What a nonpolar patch on a DUF302 domain asks of a nanobody

The target is a DUF302 domain-containing protein from Gammaproteobacteria, and the surface in question poses a mixed chemical problem. Much of it is nonpolar: isoleucines, a leucine, a phenylalanine and two prolines. Scattered among them are small hydroxyl-bearing residues, a stretch of strand and loop backbone, and one acidic side chain. A binder has to cover the nonpolar part without stranding the polar groups beside it.

The binder is a nanobody, a single antibody domain that reaches its target mainly through three loops, CDR1 to CDR3. Both chains are numbered sequentially from their first residue, so the nanobody numbers do not follow an antibody scheme. Every structure and every change in binding described here is computed, not measured.

Target sequence: MYCVMTTEKTFEQACEALSITVTSIPFGVLHIHDLGATLRSKGFDFAEECRVFEVCGPGDASRVLAADMRLNMALPCRISVFTEQGQVKIGMIEPVYLLSCLTDDAAIQTVAAEVQAKLTRAIEQAAQ
Starting nanobody sequence: EVQLVESGGGLVQAGGSLRLSCVASGIGDSIDNAAWYRQPPGNERDWVATIVRDSTMYADSVKGRFTVSRDNAKNTLYLQMNSLEPEDTATYYCWDQRLMIWGQGTLVTVSS

Modelled complex:
Amino acid sequence: MYCVMTTEKTFEQACEALSITVTSIPFGVLHIHDLGATLRSKGFDFAEECRVFEVCGPGDASRVLAADMRLNMALPCRISVFTEQGQVKIGMIEPVYLLSCLTDDAAIQTVAAEVQAKLTRAIEQAAQ
Amino acid sequence: EVQLVESGGGLVQAGGSLRLSCVASGIGDSIDNAAWYRQPPGNERDWVATIVRDSTMYADSVKGRFTVSRDNAKNTLYLQMNSLEPEDTATYYCWDQRLMIWGQGTLVTVSS
């Protein structure tokens, strides 16, 4: 399941807003991948903007990995800012949905729900 | 290892001002995207203000009264606190987003 919000901000304003709002939950931004720019630099005719933010709450990540180290392959969380059909959007795959596909562990599902609530708030604030 | 050290806390009367500093020390790095948090006595740590490049954002409770800024030459993050109220009493922490580290905190007490 997706969590996606449309914003009236420009693409660059939305990216900056997201960087700011993730500090308030407090998450780090480990990497930003400009996928759109990368595809264009490789010669593809890619008209949209797409920037992928790898975000991490170290305490939450530590709790997940202590319970099941294999879940490192689903981390860090990714939030994307992108354009489609003239709109700027900010979104993610819901952490609860993603991790429920990988494990039934209740402790991990609890952490996923906490993370999803935090990231949803950050996305909502960035989209305003 | 980089450490964040806050200073500038103290006792101030309501309506007064304080300026907090957070200095990054250690090999090779400076404060980058950063935030101020505060922990009121007996409560959880609450977000106060963020600075990312030249953009800032503030919690509603401090907007218009607090200003976050950064001096890259000194590796220092600042929080200017004006029109202080007793409800601003808390230990104030700085947080670096890139390194995901906290400072030790500096206590601010606002008396009526």

At the start, CDR2 lies over the target's Glu16, Ser19, Ile20 and Thr23, through Thr50, Val52, Ser55 and Met57. CDR3 covers Thr23 and the stretch from Pro26 to Leu30, plus Cys56 and Pro58, through Trp95, Gln97 and Met100. Framework residues Tyr37, Trp47 and Trp102 reach Ser24 and Pro26 at the edge. Each step below applies one or more substitutions to the incumbent, the best design so far.

Step 1. The substitution is V52T, in CDR2. With V52T, the overall complex is predicted to be more loosely bound, and the incumbent stays. Val52 packs against the target's Ser19 and Ile20; the variant has no reliable modelled placement, so contacts for Thr52 cannot be read. The two side chains are similar in size, so the likely cost is a polar hydroxyl where a nonpolar group had met Ile20.

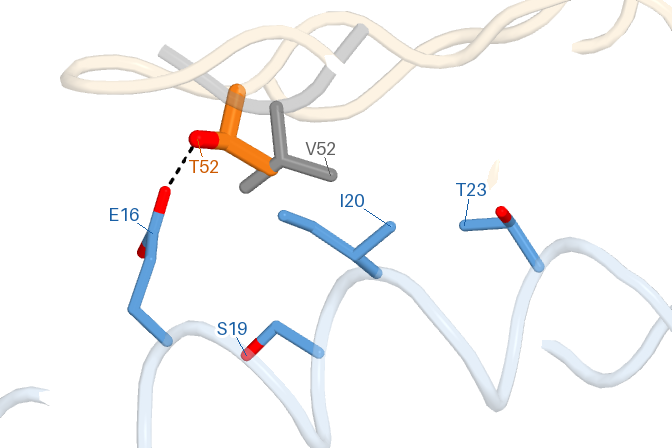
V52T beside the target's Ser19 and Ile20, with the old side chain in gray, the new one in orange and the target's residues in blue. Each close-up shows one of several predicted models, with close polar atoms joined by dashes; some don't hold up in repeat predictions, and the text doesn't count them.

Step 2. The substitution is T50D, also in CDR2. Taken alone, the T50D variant may well bind the target far less tightly than the incumbent, by prediction, so it is set aside. Thr50 packs on the target's Ile20 and Thr23 and also hydrogen-bonds to Thr23. No trustworthy pose emerges for Asp50. A plausible reason is that a negative charge is costly to bury beside Ile20.

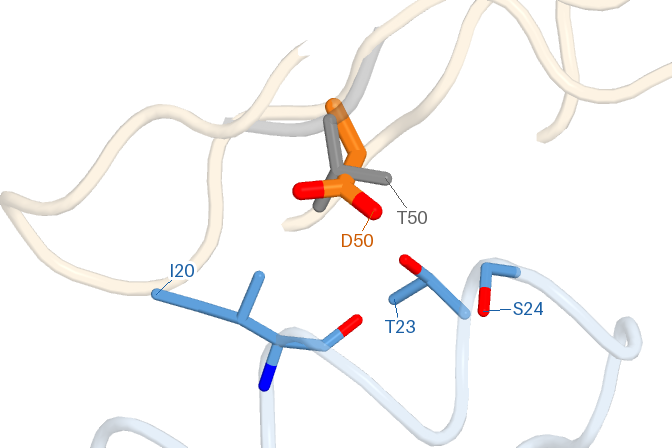
T50D, laid onto the earlier design's pose, near the target's Ile20, Thr23 and Ser24.

Step 3. Three substitutions come together: V52T and R53H in CDR2, and Q97R in CDR3. The combination is a large predicted loss for binding, and the incumbent is kept. Val52 supplies its packing on Ser19 and Ile20, Arg53 only grazes Glu16, and Gln97 hydrogen-bonds to the backbone of Ser19 and Phe27 while packing on Thr23, Gly28 and Val29. The model cannot place the variant dependably. V52T already looks unfavorable by itself, but the shares of the other two cannot be separated.

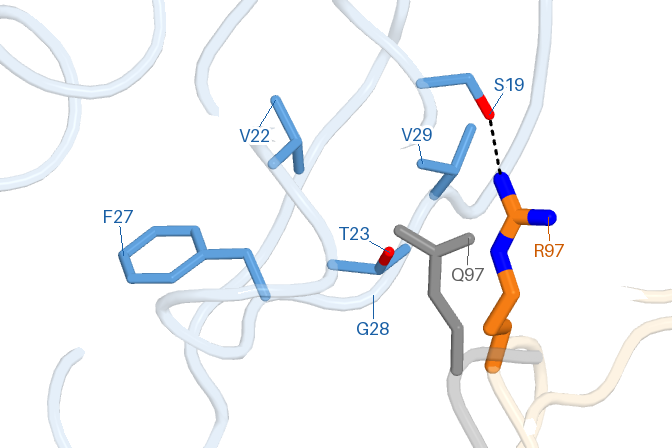
Q97R near the target's Ser19, Thr23, Phe27, Gly28 and Val29.

Step 4. Two substitutions are made: I31L in CDR1 and M57G in CDR2. With I31L and M57G, the overall complex is predicted to be more tightly bound, and this design becomes the incumbent. Residue 31 has no steady target contact before or after. Met57 packs on the target's Ile20 and Thr21, whereas Gly57 merely brushes Ile20. Elsewhere, Gln97 gains a backbone-to-backbone hydrogen bond with Val29, and Trp102 gives up its packing on Pro26. Losing a bulky side chain may let the loops settle differently, but the pair was not tested apart.

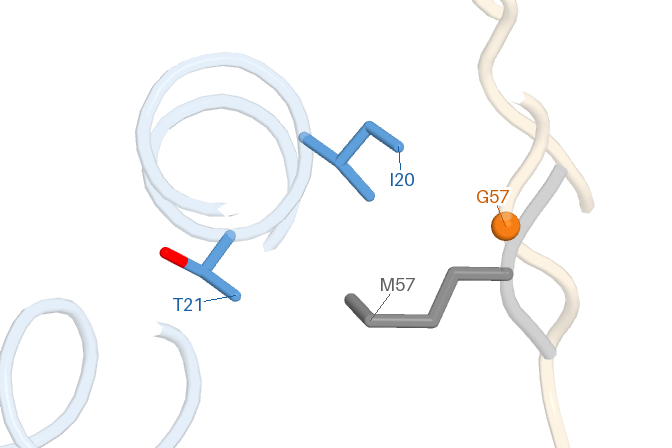
M57G beside the target's Ile20 and Thr21.

Step 5. The substitution is T50Q, in CDR2. Taken alone, the T50Q variant may well bind the target far less tightly than the incumbent, by prediction, and it is dropped. Thr50 still packs on Ile20 and Thr23 and hydrogen-bonds to Thr23; Gln50 has no placement that can be trusted. Gln is uncharged, so charge cannot be the whole difficulty at this position. Its greater length is a likely problem where the short Thr fits.

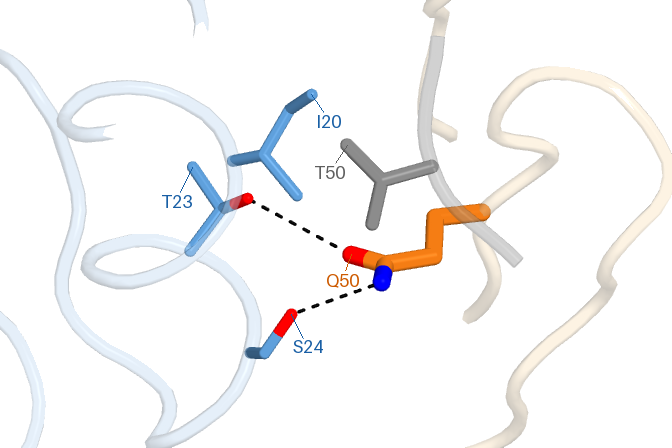
T50Q near the target's Ile20, Thr23 and Ser24.

Step 6. Three substitutions are combined: T50Q and S55P in CDR2, and Q97M in CDR3. Together they are a large predicted loss for binding, so the incumbent remains. Besides the Thr50 contacts, the change removes Ser55, which hydrogen-bonds to the target's Glu16, and Gln97, whose side chain bonds to the backbone of Ser19. The variant's position is too uncertain to show what replaces them. T50Q alone is already predicted to be very costly, so little can be learned about Pro55 or Met97.

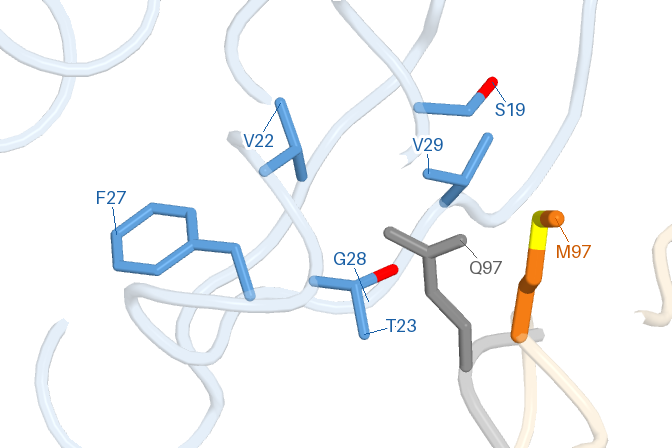
Q97M near the target's Ser19, Thr23, Gly28 and Val29.

Step 7. The substitutions are T50R, S55A and G57N, all in CDR2. With these three, the overall complex is predicted to be much more loosely bound, and the incumbent holds. Thr50 and Ser55 provide hydrogen bonds to Thr23 and Glu16 respectively, while Gly57 makes only slight contact with Ile20. The model offers no dependable view of the new contacts. Ala55 has no hydroxyl to bond with Glu16, and Arg50 is long and charged, but the blame cannot be divided.

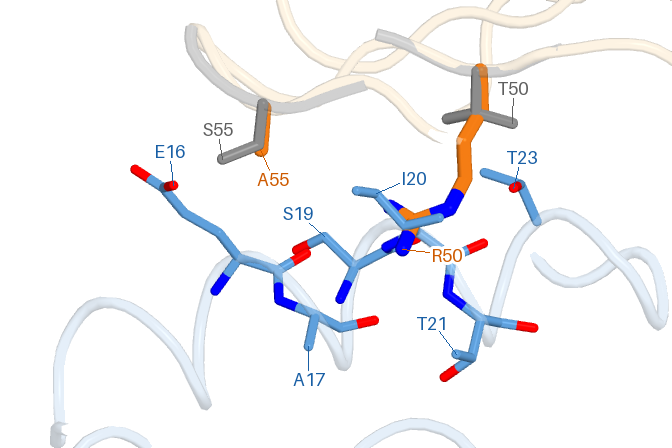
T50R and S55A, laid onto the earlier design's pose, near the target's Glu16, Ile20 and Thr23.

Step 8. The substitutions are T56I and G57N in CDR2, and R98Y in CDR3. The triple variant may well bind the target far less tightly than the incumbent, by prediction, and is not carried forward. All three original residues lie at the margins: Thr56 and Gly57 just reach Ile20, and Arg98 just reaches Val29 and Leu30. With such light contacts lost and no reliable pose for the variant, the contacts do not explain so large a drop.

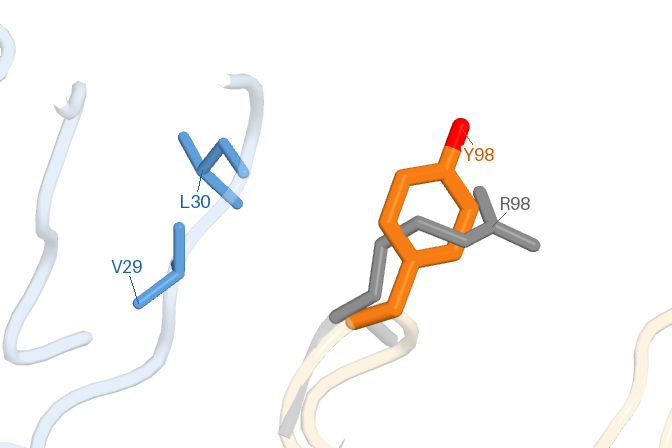
R98Y, laid onto the earlier design's pose, near the target's Val29 and Leu30.

Step 9. The substitutions are R53K in CDR2, and W95F and R98Y in CDR3. This set is a predicted loss for binding, and the incumbent stays. Lys53 touches Glu16 as lightly as Arg53 did, and Tyr98 keeps Arg98's faint contact with Val29 and Leu30. The visible difference is at position 95: Trp95 lightly touches Thr23, Phe27 and Gly28, while Phe95 reaches only Phe27. The smaller aromatic ring may cover too little, though the three changes were not separated.

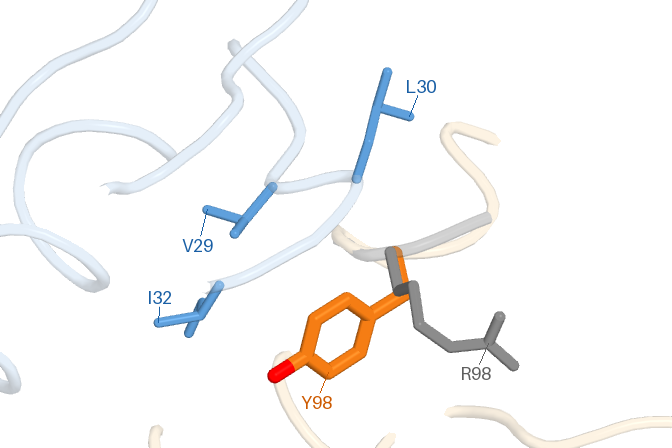
R98Y near the target's Val29, Leu30 and Ile32.

Step 10. The substitutions are T56Q in CDR2, and Q97N and R98K in CDR3. With them, the overall complex is predicted to be about as tightly bound as before, so the incumbent is retained. Gln56 and Lys98 keep the slight contacts of their predecessors. Asn97 still packs on Thr23 and Gly28, but the side-chain bond to the backbone of Ser19 and the backbone pairing with Val29 both disappear. Those bonds may therefore matter less than they appear to, unless another change compensates.

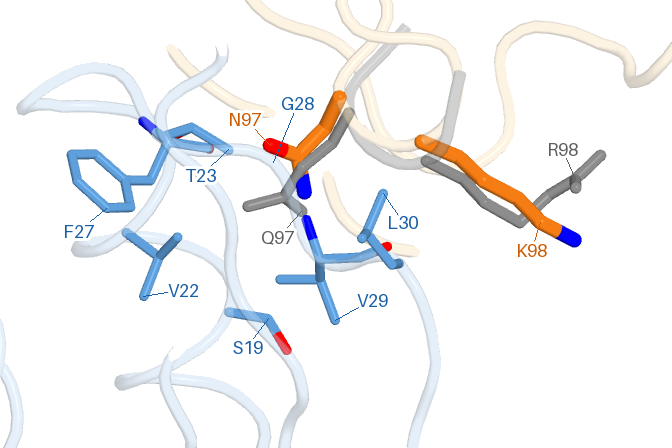
Q97N and R98K near the target's Ser19, Thr23, Gly28, Val29 and Leu30.

Step 11. The substitutions are R53P in CDR2, and W95R and R98L in CDR3. The resulting variant may well bind the target far less tightly than the incumbent, by prediction, and it is discarded. Arg53 and Arg98 contribute only glancing contacts, with Glu16 and with Val29 and Leu30. Trp95 touches Thr23, Phe27 and Gly28. No firm placement is modelled for the variant. Trading an aromatic ring for a positive charge beside Phe27 is a plausible part of the cost, but it is not isolated.

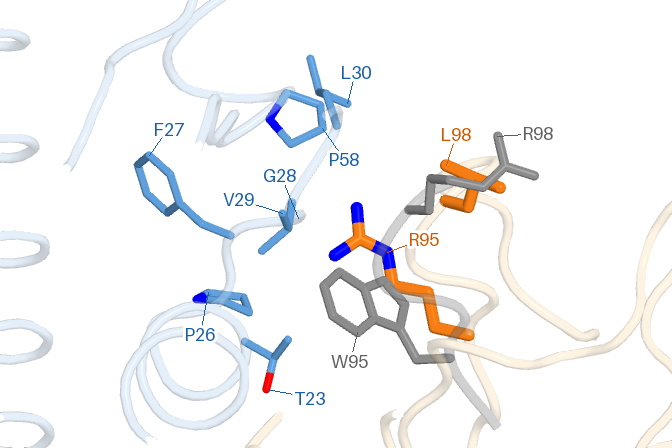
W95R and R98L near the target's Thr23, Pro26, Phe27, Val29 and Leu30.

Step 12. The substitutions are S55N in CDR2, and W95T and Q97L in CDR3. The trio is a large predicted loss for binding, and the incumbent is unchanged. At stake are Ser55's hydrogen bond to Glu16, Trp95's light aromatic coverage of Thr23, Phe27 and Gly28, and Gln97's bond to the Ser19 backbone. The model gives no reliable replacement contacts. Thr95 is much smaller than Trp and not aromatic, which may contribute, but no one change can be singled out.

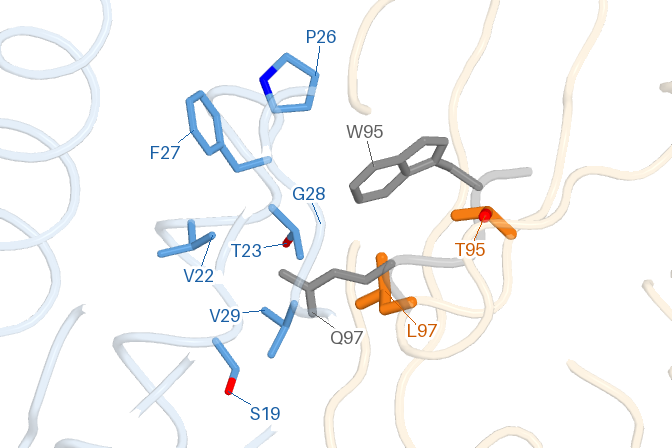
Q97L and W95T near the target's Ser19, Thr23, Pro26, Phe27 and Gly28.

Step 13. The substitution is Q97A, in CDR3. With Q97A, the overall complex is predicted to be much more tightly bound, and the variant becomes the incumbent. Ala97 gives up the side-chain bond to the Ser19 backbone and the packing on Thr23, Gly28 and Val29, keeping only the backbone hydrogen bond with Val29. Meanwhile Tyr37 gains a hydrogen bond to the backbone of Ser24, and Trp47 packs on Ile20. The small side chain probably relieves crowding, letting its neighbors sit closer.

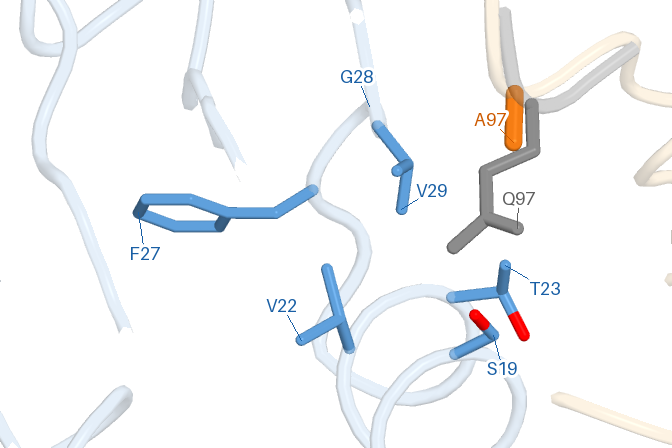
Q97A near the target's Ser19, Thr23, Phe27, Gly28 and Val29.

Step 14. The substitutions are R53A in CDR2, and W95L and R98L in CDR3. The triple variant may well bind the target far less tightly than the incumbent, by prediction, so it is rejected. In this incumbent Arg53 forms a salt bridge with Glu16, which Ala53 cannot. Leu95 lightly touches Thr23 and Pro26 instead of Phe27 and Gly28, and Leu98 loses Arg98's packing on Leu30. The backbone bond from Ala97 to Val29 also goes, while Met100 gains packing on Pro26 and Phe27. With gains and losses mixed, the contacts do not fully explain the size of the drop.

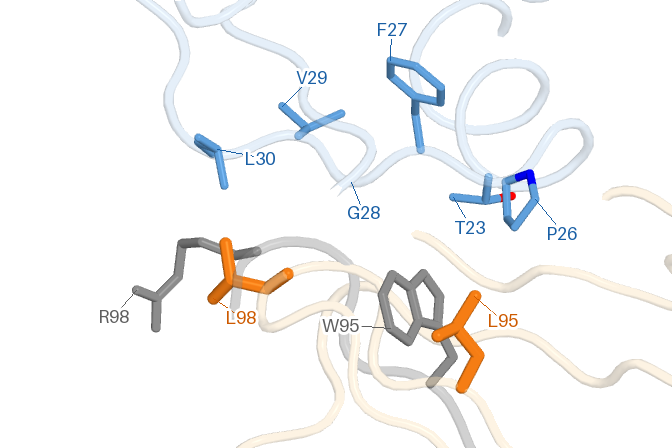
W95L and R98L near the target's Thr23, Pro26, Phe27, Gly28 and Leu30.

Step 15. The substitutions are N33I in CDR1, R53G in CDR2 and M100L in CDR3. Together they are a predicted gain for binding, and the design becomes the incumbent. Ile33 packs on Val29, which Asn33 had only skimmed. Gly53 abandons the salt bridge with Glu16, and Leu100 keeps Met100's packing on Leu30 and Pro58 but not on Gly28 or Cys56. Trp95 now packs on Thr23, Pro26 and Phe27. That added nonpolar coverage may outweigh the lost charge pair, though the three changes remain entangled.

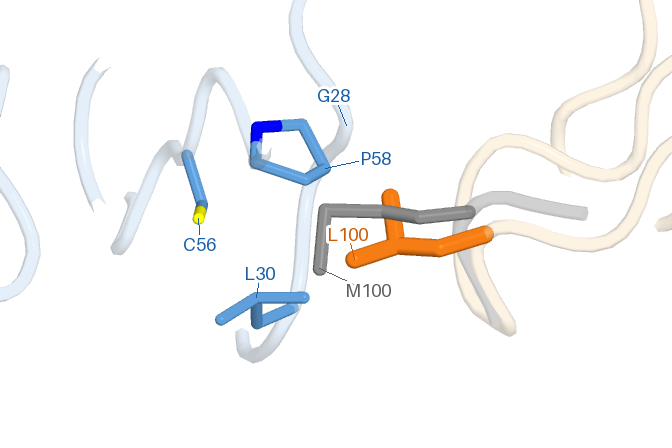
M100L near the target's Gly28, Leu30, Cys56 and Pro58.

Step 16. The substitution is T50V, in CDR2. With T50V, the overall complex is predicted to be much more loosely bound, and the incumbent stays. Val50 packs on Ile20 and Thr23 just as Thr50 does, but it has no hydroxyl, so the hydrogen bond to Thr23 is gone. Trp95 also loses its packing on Thr23, Pro26 and Phe27, while Ile33 gains contact with Thr23. Since the two side chains are nearly equal in size, the missing hydroxyl is the likely cause.

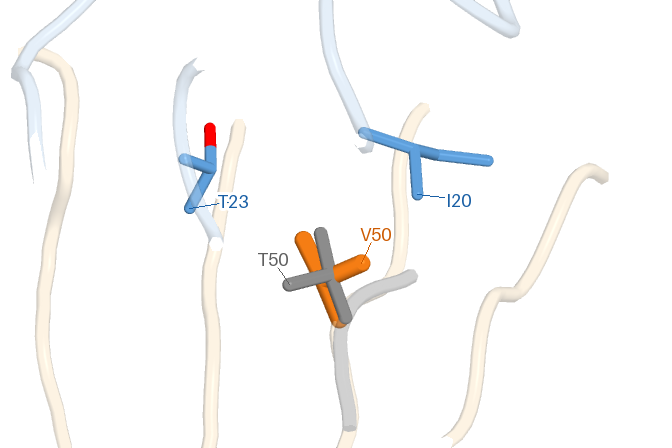
T50V beside the target's Ile20 and Thr23.

Step 17. The substitutions are I33V in CDR1, T50L in CDR2 and R98K in CDR3. This variant may well bind the target far less tightly than the incumbent, by prediction, and goes no further. Ile33 packs on Val29, Thr50 holds its bond to Thr23, and Arg98 now hydrogen-bonds to the backbone of Val29. The variant's pose is too uncertain to compare in detail. Leu50, like Val50, cannot make the hydroxyl bond, which may be part of the reason.

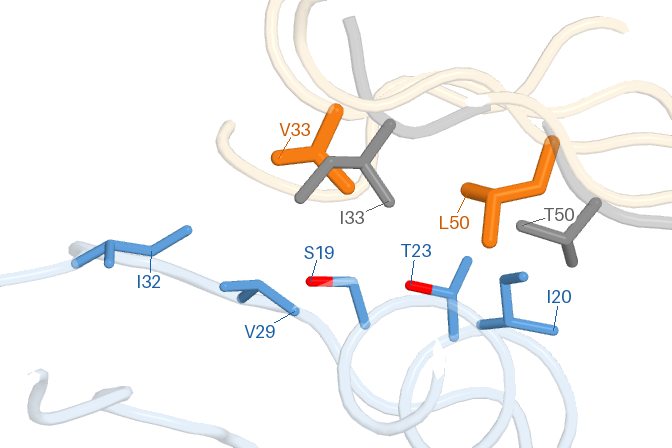
T50L and I33V near the target's Ile20, Thr23 and Val29.

Step 18. The substitutions are G57F in CDR2, and R98V and L100S in CDR3. The set is a large predicted loss for binding, leaving the incumbent in place. Leu100 packs on Leu30 and Pro58, Arg98 bonds to the Val29 backbone, and Gly57 barely meets Ile20. No dependable contacts can be read for the replacements. Ser100 is small and polar, a poor match for a nonpolar pocket, but Phe57 and Val98 may be equally responsible.

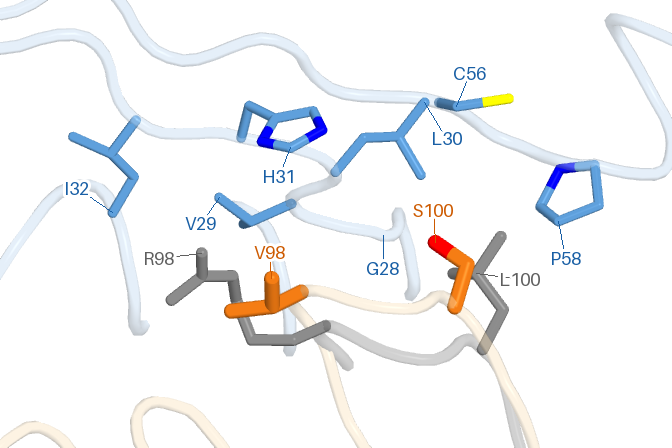
L100S and R98V near the target's Val29, Leu30, Cys56 and Pro58.

Step 19. The substitutions are I33S in CDR1, S55K in CDR2 and L100F in CDR3. With this trio, the overall complex is predicted to be more tightly bound, and it replaces the incumbent. Phe100 packs on Gly28, Leu30, Cys56 and Pro58, a wider reach than Leu100 had. Lys55 packs on Glu16 but loses Ser55's hydrogen bond, and Ser33 has no steady target contact. Both hydrogen bonds to Val29, from Ala97 and Arg98, also vanish. Broader aromatic coverage may repay these losses, although the changes were not tested apart.

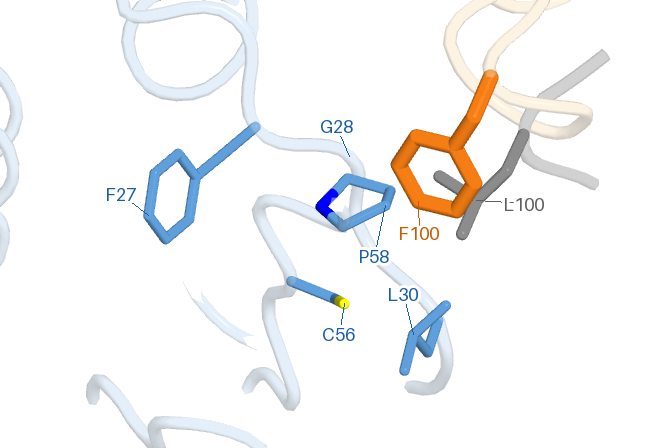
L100F near the target's Phe27, Gly28, Leu30, Cys56 and Pro58.

The design from step 19 is the overall best, and it is predicted to bind far more tightly than the start. It carries I31L, N33S, R53G, S55K, M57G, Q97A and M100F.

Final nanobody sequence: EVQLVESGGGLVQAGGSLRLSCVASGIGDSLDSAAWYRQPPGNERDWVATIVGDKTGYADSVKGRFTVSRDNAKNTLYLQMNSLEPEDTATYYCWDARLFIWGQGTLVTVSS

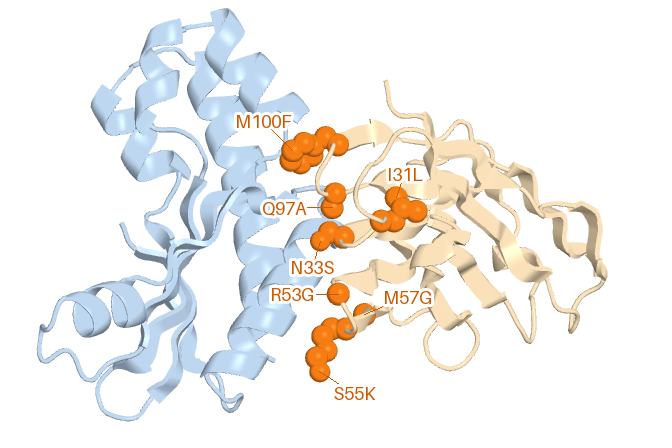
The whole final complex, with the target in pale blue, the nanobody in pale orange and the side chains that differ from the start as orange spheres.

What this target wants from a binder, as far as the predictions favor anything, is nonpolar coverage with a few exact polar contacts. The clearest case is position 50, which favors Thr: short enough to pack on Ile20 and Thr23, with a hydroxyl that bonds to Thr23. Asp, Gln and Val each look much worse alone, and Arg and Leu appear only in poor combinations. Position 52 favors Val against Ser19 and Ile20, since Thr alone is predicted to be weaker.

Position 97 favors a small side chain. Ala is strongly preferred to Gln in a direct comparison, even though Gln makes more contacts; Arg, Met and Leu occur only in losing sets, and Asn in a neutral one. A hydrogen bond is worth keeping only if the side chain that makes it fits.

Other lessons are less certain because changes came together. Position 95 seems to want Trp over Thr23, Pro26 and Phe27, as every set replacing it fares worse. Position 100 seems to want a large nonpolar side chain over Leu30 and Pro58, with Phe in the best design and Ser in a failed one. Near Glu16, Lys55 is compatible with the best prediction, while the salt bridge from Arg53 appears dispensable. Gly is tolerated at 57, where Asn and Phe appear only in losing sets. At the framework edge, Tyr37, Trp47 and Trp102 cover Ser24 and Pro26 in the final model and were never varied. The predictions advise against charge or extra length at position 50, and against bulk at position 97.